Antibody substitutions at the surface of translation initiation factor IF-1

The target was translation initiation factor IF-1: MSKKDVIELEGTIVEALPNAMFKVELENGHTILGHISGKMRMNYIKILPGDGVTVQISPYDLSRGRIVYRKKN

The starting antibody Fv had this sequence: VH: EVQLVESGGNLVQPGGSLRLSCEVSGFTLSDYGMSWVRQAPGQGLEWLSIIHATGKIKYAESVKDRFTISRPDSKNTLYLQMNSLRAEDTGTYFCARGMKGEVTTLDVWGQGTTVTVSS VL: DIQMTQSPSSLSASVGDRVTITCQASQDILLFLNWYQQKPGKAPKLLIYGASSLHTGVSSKFSGSGSGTHFTLTISSLQPEDIATYYCQQTRKLPTSFGGGTKVEIK

The predicted pose of the binder on its target:
């Protein structure tokens, strides 16, 4: 996948959903459906409501994204 | 049916205060982001403030520290308290409902209430 | 803050004409762009959200396209009921901001 087609945005976890999916609120107040990246799953990164995250979003589908990073405290 | 009705617009002197109300019906006010948007005579639209469903509040810089948006829990009413009014605050004030998932996408609007700040 | 520039500021066209209005953002807003119609003396009405999604109940004569910094609203066949001012709005960042509007009239 080309990284040129991916935009990174900051968001906050609002709700945990089944299958490692999360409702993520972006800085602009929009919500998206985020899935945790395979790398984060393999490293057992736990994500809870209230956590700050970085999501990768396609500029062609603003309703979905990939959670690639959890912010430190 | 979903409806928003603004009231409280009036003629006021510079430096004065005014409270606008937006009565809602047909939906639960606290489930949505709600915004105030104004329009000066013959001019375009200016977003002023939002209160998110979560209660988070943001203001445009032009009104920060002078205007306060609120949504008391037991009422179906959104308010805009306007203090230290200036001539440039003259315009029609709309309340508007944000779409779920896209809180600044305003899918329902009131008809507006007119505020005139004049000496 | 993100500035939105609409062009033209006004236009006049004949009934039946295809009309195109453009909107330019000062920075990349992805697809976070909406279009509104405001008839004289009335509140704005949402037409298009997410650059190209038609809002419920809105005529398919309206269509939106674009991404990034350049966006268009097209009216496929202009009719008298389409006389209005049209506004774009970016929703990528707060404060959300509107374009200056395009006033559409009939010759």
């Amino acid at each position: 996948m080309s990284k040129k087609d991916v935009i990174e945005l900051e968001g906050t976890i609002v709700e945990a959903l089944p299958n490692a999916m999360f409702k993520v609120e972006l800085e602009n107040g929009h919500t998206i459906l985020g899935h945790i990246s395979g790398k984060m799953r393999m490293n057992y990164i736990k994500i809870l409501p209230g956590d700050g995250v970085t999501v990768q979003i396609s500029p062609y589908d603003l309703s979905r994204g990939r959670i690639v990073y959890r912010k430190k405290n | 049916e979903v409806q928003l009705v603004e009231s409280g617009g009036n003629l006021v002197q510079p430096g004065g205060s005014l409270r606008l109300s937006c009565e809602v019906s047909g939906f639960t006010l606290s489930d949505y982001g709600m915004s105030w948007v104004r329009q000066a005579p013959g001019q375009g639209l200016e977003w002023l403030s939002i209160i998110h469903a979560t209660g988070k509040i943001k203001y445009a810089e032009s009104v920060k520290d002078r205007f306060t948006i609120s949504r008391p829990d037991s009422k179906n009413t959104l308010y805009l308290q306007m203090n230290s009014l200036r001539a440039e605050d003259t315009g029609t004030y709309f309340c508007a409902r944000g779409m779920k998932g896209e809180v600044t996408t305003l899918d329902v609007w009131g008809q507006g209430t007119t505020v005139t700040v004049s000496s | 803050d993100i500035q939105m520039t609409q062009s033209p500021s006004s236009l006049s066209a004949s009934v039946g004409d295809r009309v195109t209005i453009t909107c330019q953002a000062s920075q990349d807003i992805l697809l976070f762009l909406n279009w509104y119609q405001q008839k004289p003396g009335k509140a704005p009405k949402l037409l298009i959200y997410g650059a190209s999604s038609l809002h419920t109940g809105v005529s398919s004569k309206f269509s939106g396209s674009g991404s990034g910094t350049h966006f268009t609203l097209t009216i496929s066949s202009l009719q008298p009921e389409d006389i209005a001012t049209y506004y774009c709005q970016q929703t990528r960042k707060l404060p959300t901001s509107f374009g200056g509007g395009t006033k559409v009239e009939i010759k």

The site comprised the target's strand residues Ile7, Leu9, Gly29, His30, Thr31 and Ile57 and loop residues Glu27, Asn28, Pro59 and Leu62. Antibody residues are marked HC (heavy chain) or LC (light chain) and numbered sequentially along each chain; unmarked residues are the target's. All structures and outcomes came from computation, with no assay behind them. Each variant was built on, and compared with, the best so far, the working design.

We begin with HC Gly101→His + HC Thr104→Tyr. The glycine had made a backbone hydrogen bond with Thr31, while the threonine grazed Asn28 and His30. Introduced into the working design, the pair produced no net change in predicted binding. The histidine added hydrogen bonds to His30 and Thr31, and the tyrosine rested against Asn28, but two light-chain hydrogen bonds disappeared, perhaps cancelling the benefit.

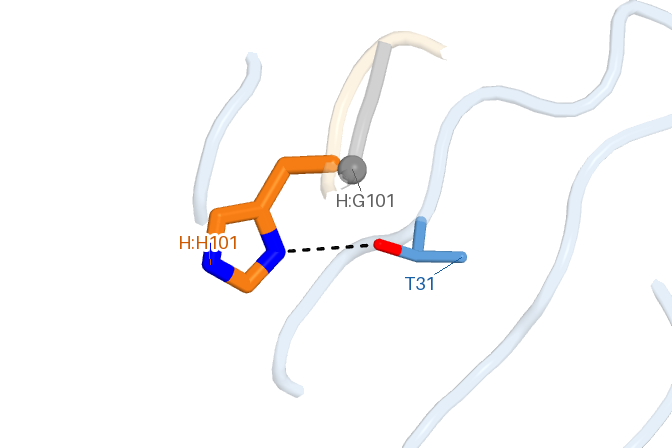
HC Gly101→His beside Thr31, with the old side chain gray, the new one orange and target residues blue. Only one of the repeated predictions is pictured each time, with dashes for its possible hydrogen bonds; the description keeps to bonds found in a majority of the models.

LC Arg92→Trp replaced a residue whose backbone bonded to Asn28. This variant's modelled engagement with the target remained steady. Tryptophan kept the bond and reached Ile7 and Leu9, but small losses elsewhere may have offset this hydrophobic contact.

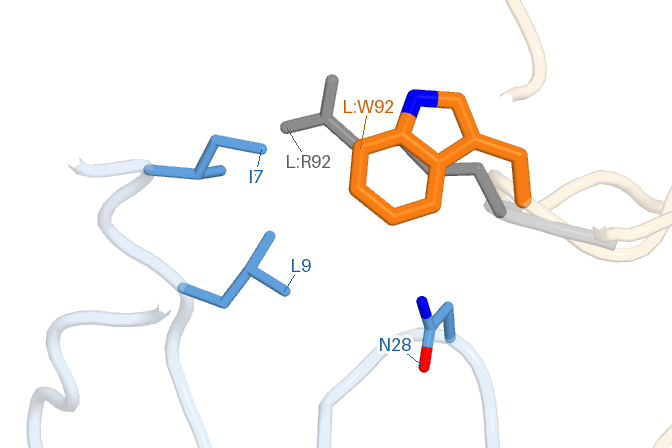
LC Arg92→Trp with Ile7, Leu9 and Asn28.

In HC Val103→Ala + LC Phe32→Ile, the valine had lain against Gly29 and the phenylalanine against His30 and Leu62. Under these substitutions, the predicted interface became weaker. No reliable binding arrangement emerged; shrinking either side chain could have removed needed packing.

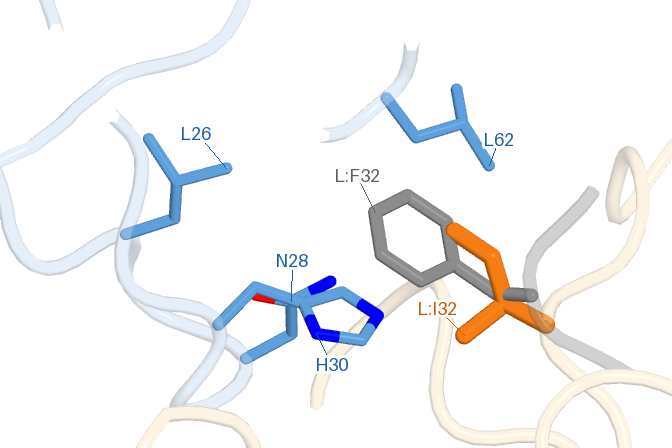
LC Phe32→Ile with Leu26, Asn28, His30 and Leu62.

HC Gly101→Asp + LC Arg92→Leu revisited the residues whose backbones held Thr31 and Asn28. The pair was a gain for predicted binding and became the working design. Both bonds survived, the aspartate leaned on Thr31, and the leucine met Ile7 and Leu9, while LC Leu30 and LC Phe32 reached Ile57. Better coverage of this nonpolar patch plausibly helped, though neither substitution was tested alone.

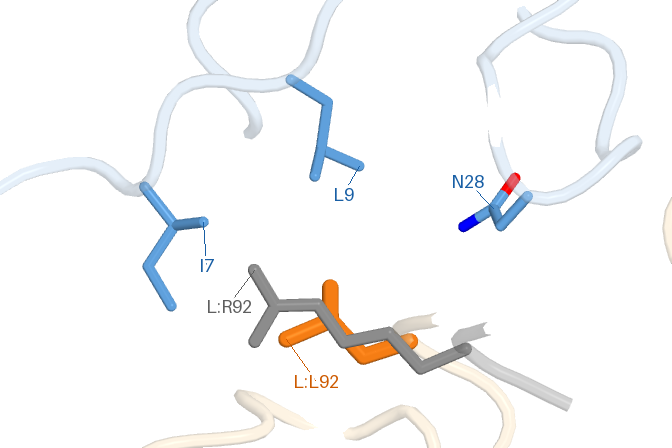
LC Arg92→Leu with Ile7, Leu9 and Asn28.

HC Thr104→Gln + LC Leu94→Ser changed a threonine that skimmed Asn28 and His30 and a leucine that packed against Asn28. Introduced together, they produced a loss in computed binding. Glutamine only brushed Asn28 and serine found no lasting contact, so the missing leucine surface may have been the cost.

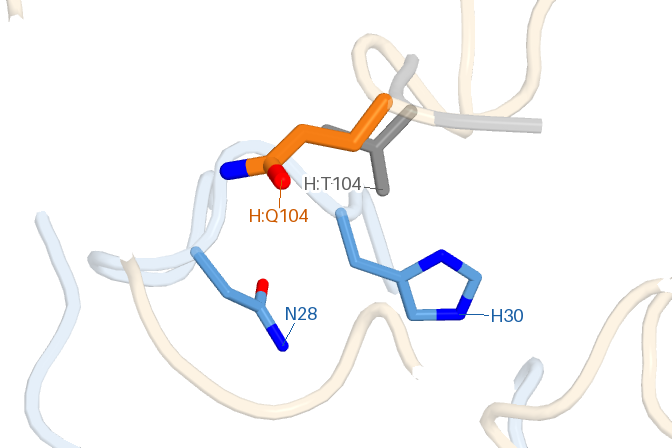
HC Thr104→Gln with Asn28 and His30.

HC Thr104→Gly + LC Leu30→Gln altered the same threonine and a leucine nestled among Ile7, Ile57, Pro59 and Leu62. The variant's predicted engagement faded sharply, and its position on the target became uncertain. A polar amide probably suited that oily hollow poorly, although glycine might also have loosened the heavy-chain loop.

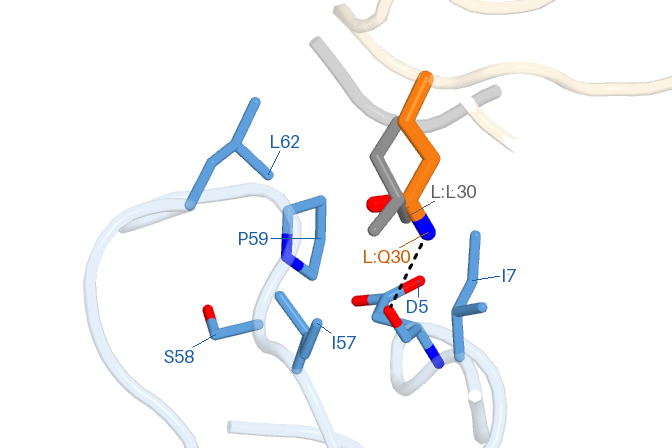
LC Leu30→Gln with Ile7, Ile57, Pro59 and Leu62.

In HC Thr54→Ser + LC Phe32→Trp, the threonine had scarcely reached Glu25, while the phenylalanine contacted His30, Ile57 and Leu62. The modelled interface became neither stronger nor weaker. Serine stayed peripheral, and tryptophan extended to Leu9 and Leu26, while HC Asp101 lost its packing against Thr31. There was apparently room for a larger ring, but no net reward.

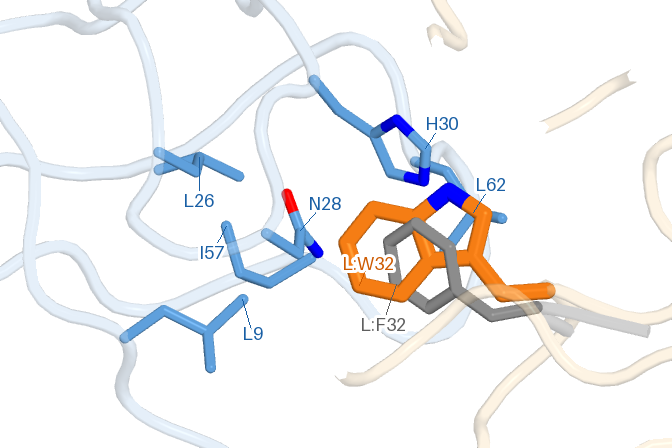
LC Phe32→Trp with Leu9, Leu26, His30, Ile57 and Leu62.

LC Asp28→Glu + LC Lys93→Leu exchanged an aspartate resting on Ile7 and a lysine at the fringe of Asn28. This was a gain for predicted binding, and both were carried forward. Glutamate still touched Ile7 but sat near the like-charged Asp5, and leucine only grazed Leu9 and Asn28. The contacts did not explain the improvement.

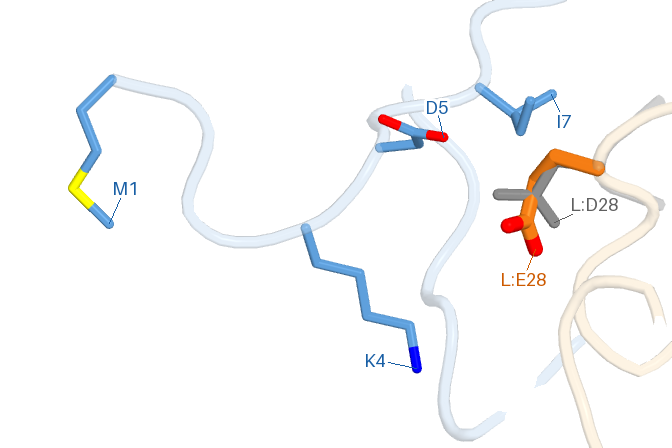
LC Asp28→Glu with Lys4, Asp5 and Ile7.

LC Leu30→Phe + LC Leu31→Glu replaced the leucine in the hollow and its neighbour, which lay against Leu62. Introduced into the working design, they produced a large loss in predicted binding. Phenylalanine retained only Ile7, giving up Ile57, Pro59 and Leu62, while glutamate stayed against Leu62. The ring probably fitted badly, and a charge beside a hydrophobic residue may have added to the penalty.

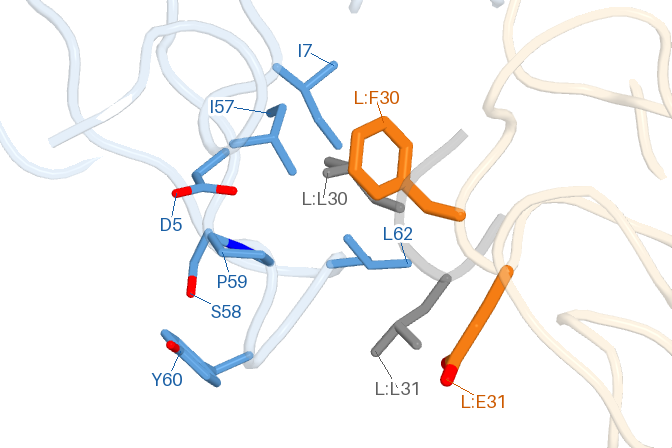
LC Leu30→Phe + LC Leu31→Glu with Ile7, Ile57, Pro59 and Leu62.

In LC Phe32→Val + LC Leu93→Glu, the ring had covered His30, Ile57 and Leu62, and the leucine had lightly touched Leu9 and Asn28. Computed engagement fell away steeply, leaving no dependable model of the complex. Valine was probably too short to replace the ring, though the added charge could also have mattered.

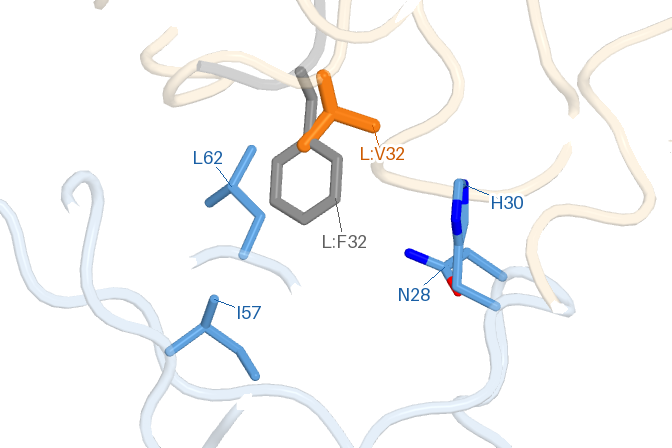
LC Phe32→Val with Asn28, His30, Ile57 and Leu62.

HC Asp101→His + LC Leu92→Gln changed residues that packed against Thr31 and Ile7, respectively. Under this pair, the predicted interface became much weaker. Both backbone hydrogen bonds persisted and glutamine still reached Ile7, but histidine did not pack against Thr31, and LC Leu30 left Pro59. Since histidine had been tolerated earlier, suspicion fell more on the polar glutamine beside Ile7.

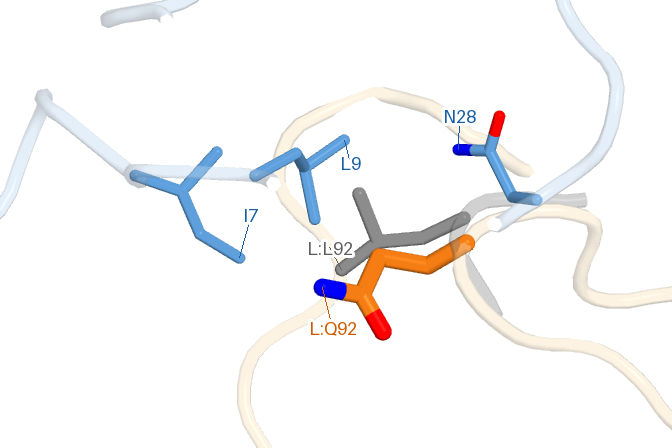
LC Leu92→Gln with Ile7, Leu9 and Asn28.

LC Glu28→Val + LC Leu92→Gly replaced two side chains that both touched Ile7, the leucine also bonding to Asn28 through its backbone. This was a large loss for predicted binding, with no trustworthy placement on the target. Glycine may have uncovered Ile7 and made the bonding backbone too flexible; valine's share was unknown.

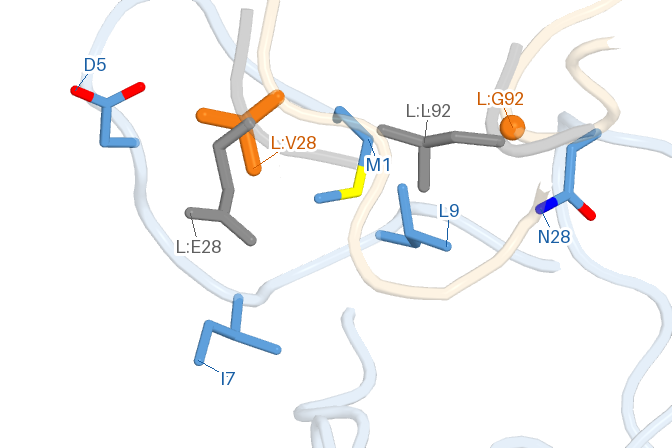
LC Glu28→Val + LC Leu92→Gly with Asp5, Ile7, Leu9 and Asn28.

HC Thr104→Asn + LC Leu92→Trp paired a threonine just touching His30 with the same leucine on Ile7. Introduced together, they produced a loss in modelled binding. Asparagine bonded to the Asn28 backbone and tryptophan covered Ile7 and Leu9, but the antibody shifted, parting LC Glu28 from Ile7 and breaking the bond from HC Val103 to His30. The bulky ring may have fitted less comfortably than leucine.

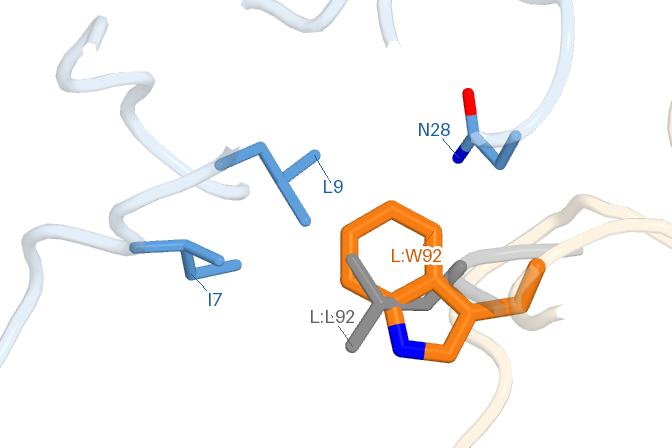
LC Leu92→Trp with Ile7, Leu9 and Asn28.

HC Thr54→Ser + LC Leu30→Tyr returned to the threonine near Glu25 and the leucine in the hollow. The variant's predicted engagement dropped greatly. Like phenylalanine before it, tyrosine held only Ile7. Serine again merely brushed Glu25 and had been tolerated earlier, which pointed to an aromatic ring being the wrong shape for the hollow.

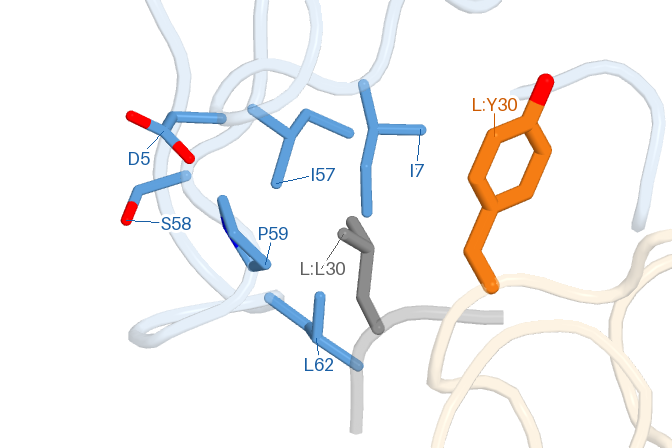
LC Leu30→Tyr with Ile7, Ile57, Pro59 and Leu62.

HC Glu102→Pro replaced a residue in marginal contact with His30. Under this single substitution, the predicted interface became much stronger, and proline joined the working design. It packed against Asn28 as the antibody settled into a new position. HC Lys58 formed a salt bridge with Glu27, and HC Asp101 traded its backbone pairing with Thr31 for packing and hydrogen bonding with His30, while contacts with Gly29 were lost. Proline restricts the backbone, so it may have held the loop in a better-fitting shape.

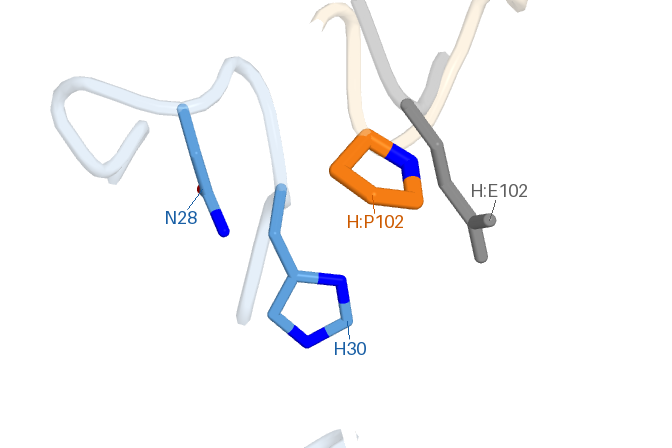
HC Glu102→Pro with Asn28 and His30, the old binder overlaid on the new pose.

LC Thr91→Leu changed a residue whose backbone bonded to Asn28. It was a loss for computed binding. The bond remained and no other contact changed, leaving the cause unclear; the larger side chain might have crowded the antibody's own loops.

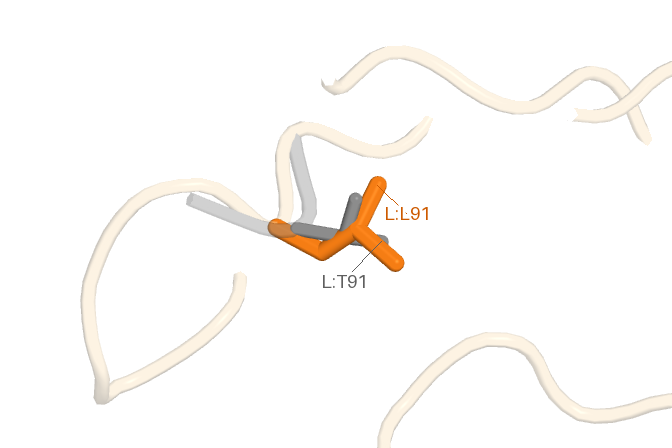
LC Thr91→Leu, with no target residue close enough to be drawn.

In HC His52→Phe + HC Pro102→Lys, the histidine had skimmed Glu27 and the proline had rested on Asn28. Introduced into the working design, the pair produced a large loss in predicted binding. Phenylalanine met Gly29 and lysine met His30, the Glu27 salt bridge vanished, and HC Asp101 returned from His30 to its old pairing with Thr31. This reversal suggested that proline had sustained the newer arrangement, although phenylalanine may have contributed to the loss.

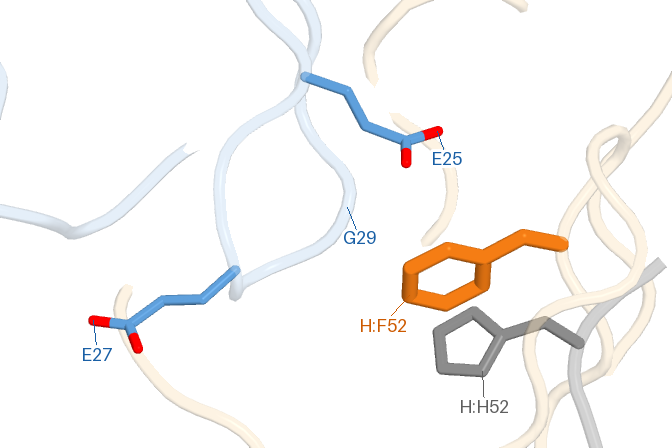
HC His52→Phe with Glu25, Glu27 and Gly29.

The best design overall carried HC Gly101→Asp + HC Glu102→Pro + LC Asp28→Glu + LC Arg92→Leu + LC Lys93→Leu. It was predicted to bind far better than the starting antibody, through a confidently modelled interface.

Its sequence was: VH: EVQLVESGGNLVQPGGSLRLSCEVSGFTLSDYGMSWVRQAPGQGLEWLSIIHATGKIKYAESVKDRFTISRPDSKNTLYLQMNSLRAEDTGTYFCARGMKDPVTTLDVWGQGTTVTVSS VL: DIQMTQSPSSLSASVGDRVTITCQASQEILLFLNWYQQKPGKAPKLLIYGASSLHTGVSSKFSGSGSGTHFTLTISSLQPEDIATYYCQQTLLLPTSFGGGTKVEIK

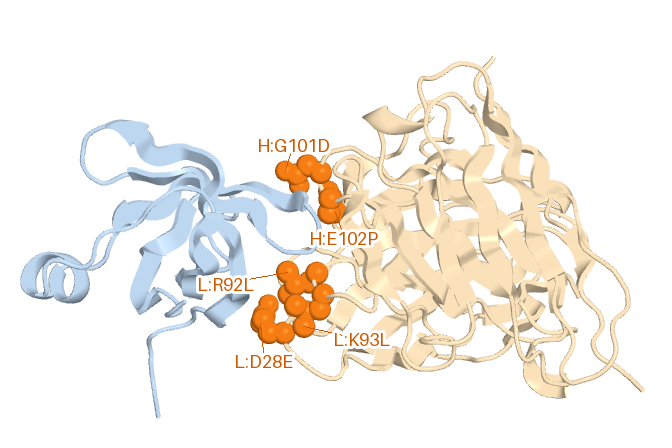
The whole final complex, with the target pale blue, the binder pale orange and side chains that differ from the start as orange spheres.

So what did this target want? On the nonpolar patch around Ile7, Leu9, Pro59 and Leu62, the predictions favored well-fitted hydrophobic side chains: leucine at LC 30, LC 31 and LC 92, and an aromatic ring at LC 32. Along Glu27 to Thr31, they favored proline at HC 102 against Asn28, aspartate at HC 101 bonding to His30, and lysine at HC 58 pairing with Glu27. Backbone hydrogen bonds from HC Val103, LC Thr91, LC Leu92 and LC Leu94 completed the hold on Glu27 and Asn28.

The predictions argued against leucine at LC 91 and, with less certainty because these came in pairs, against aromatic or polar residues at LC 30, smaller aliphatic ones at LC 32, glutamine, glycine or tryptophan in place of LC Leu92, and replacing HC Pro102. Extra contacts alone were often not enough; the favored designs kept the nonpolar patch snugly covered, and the largest predicted gain came from a proline that probably shaped the heavy-chain loop.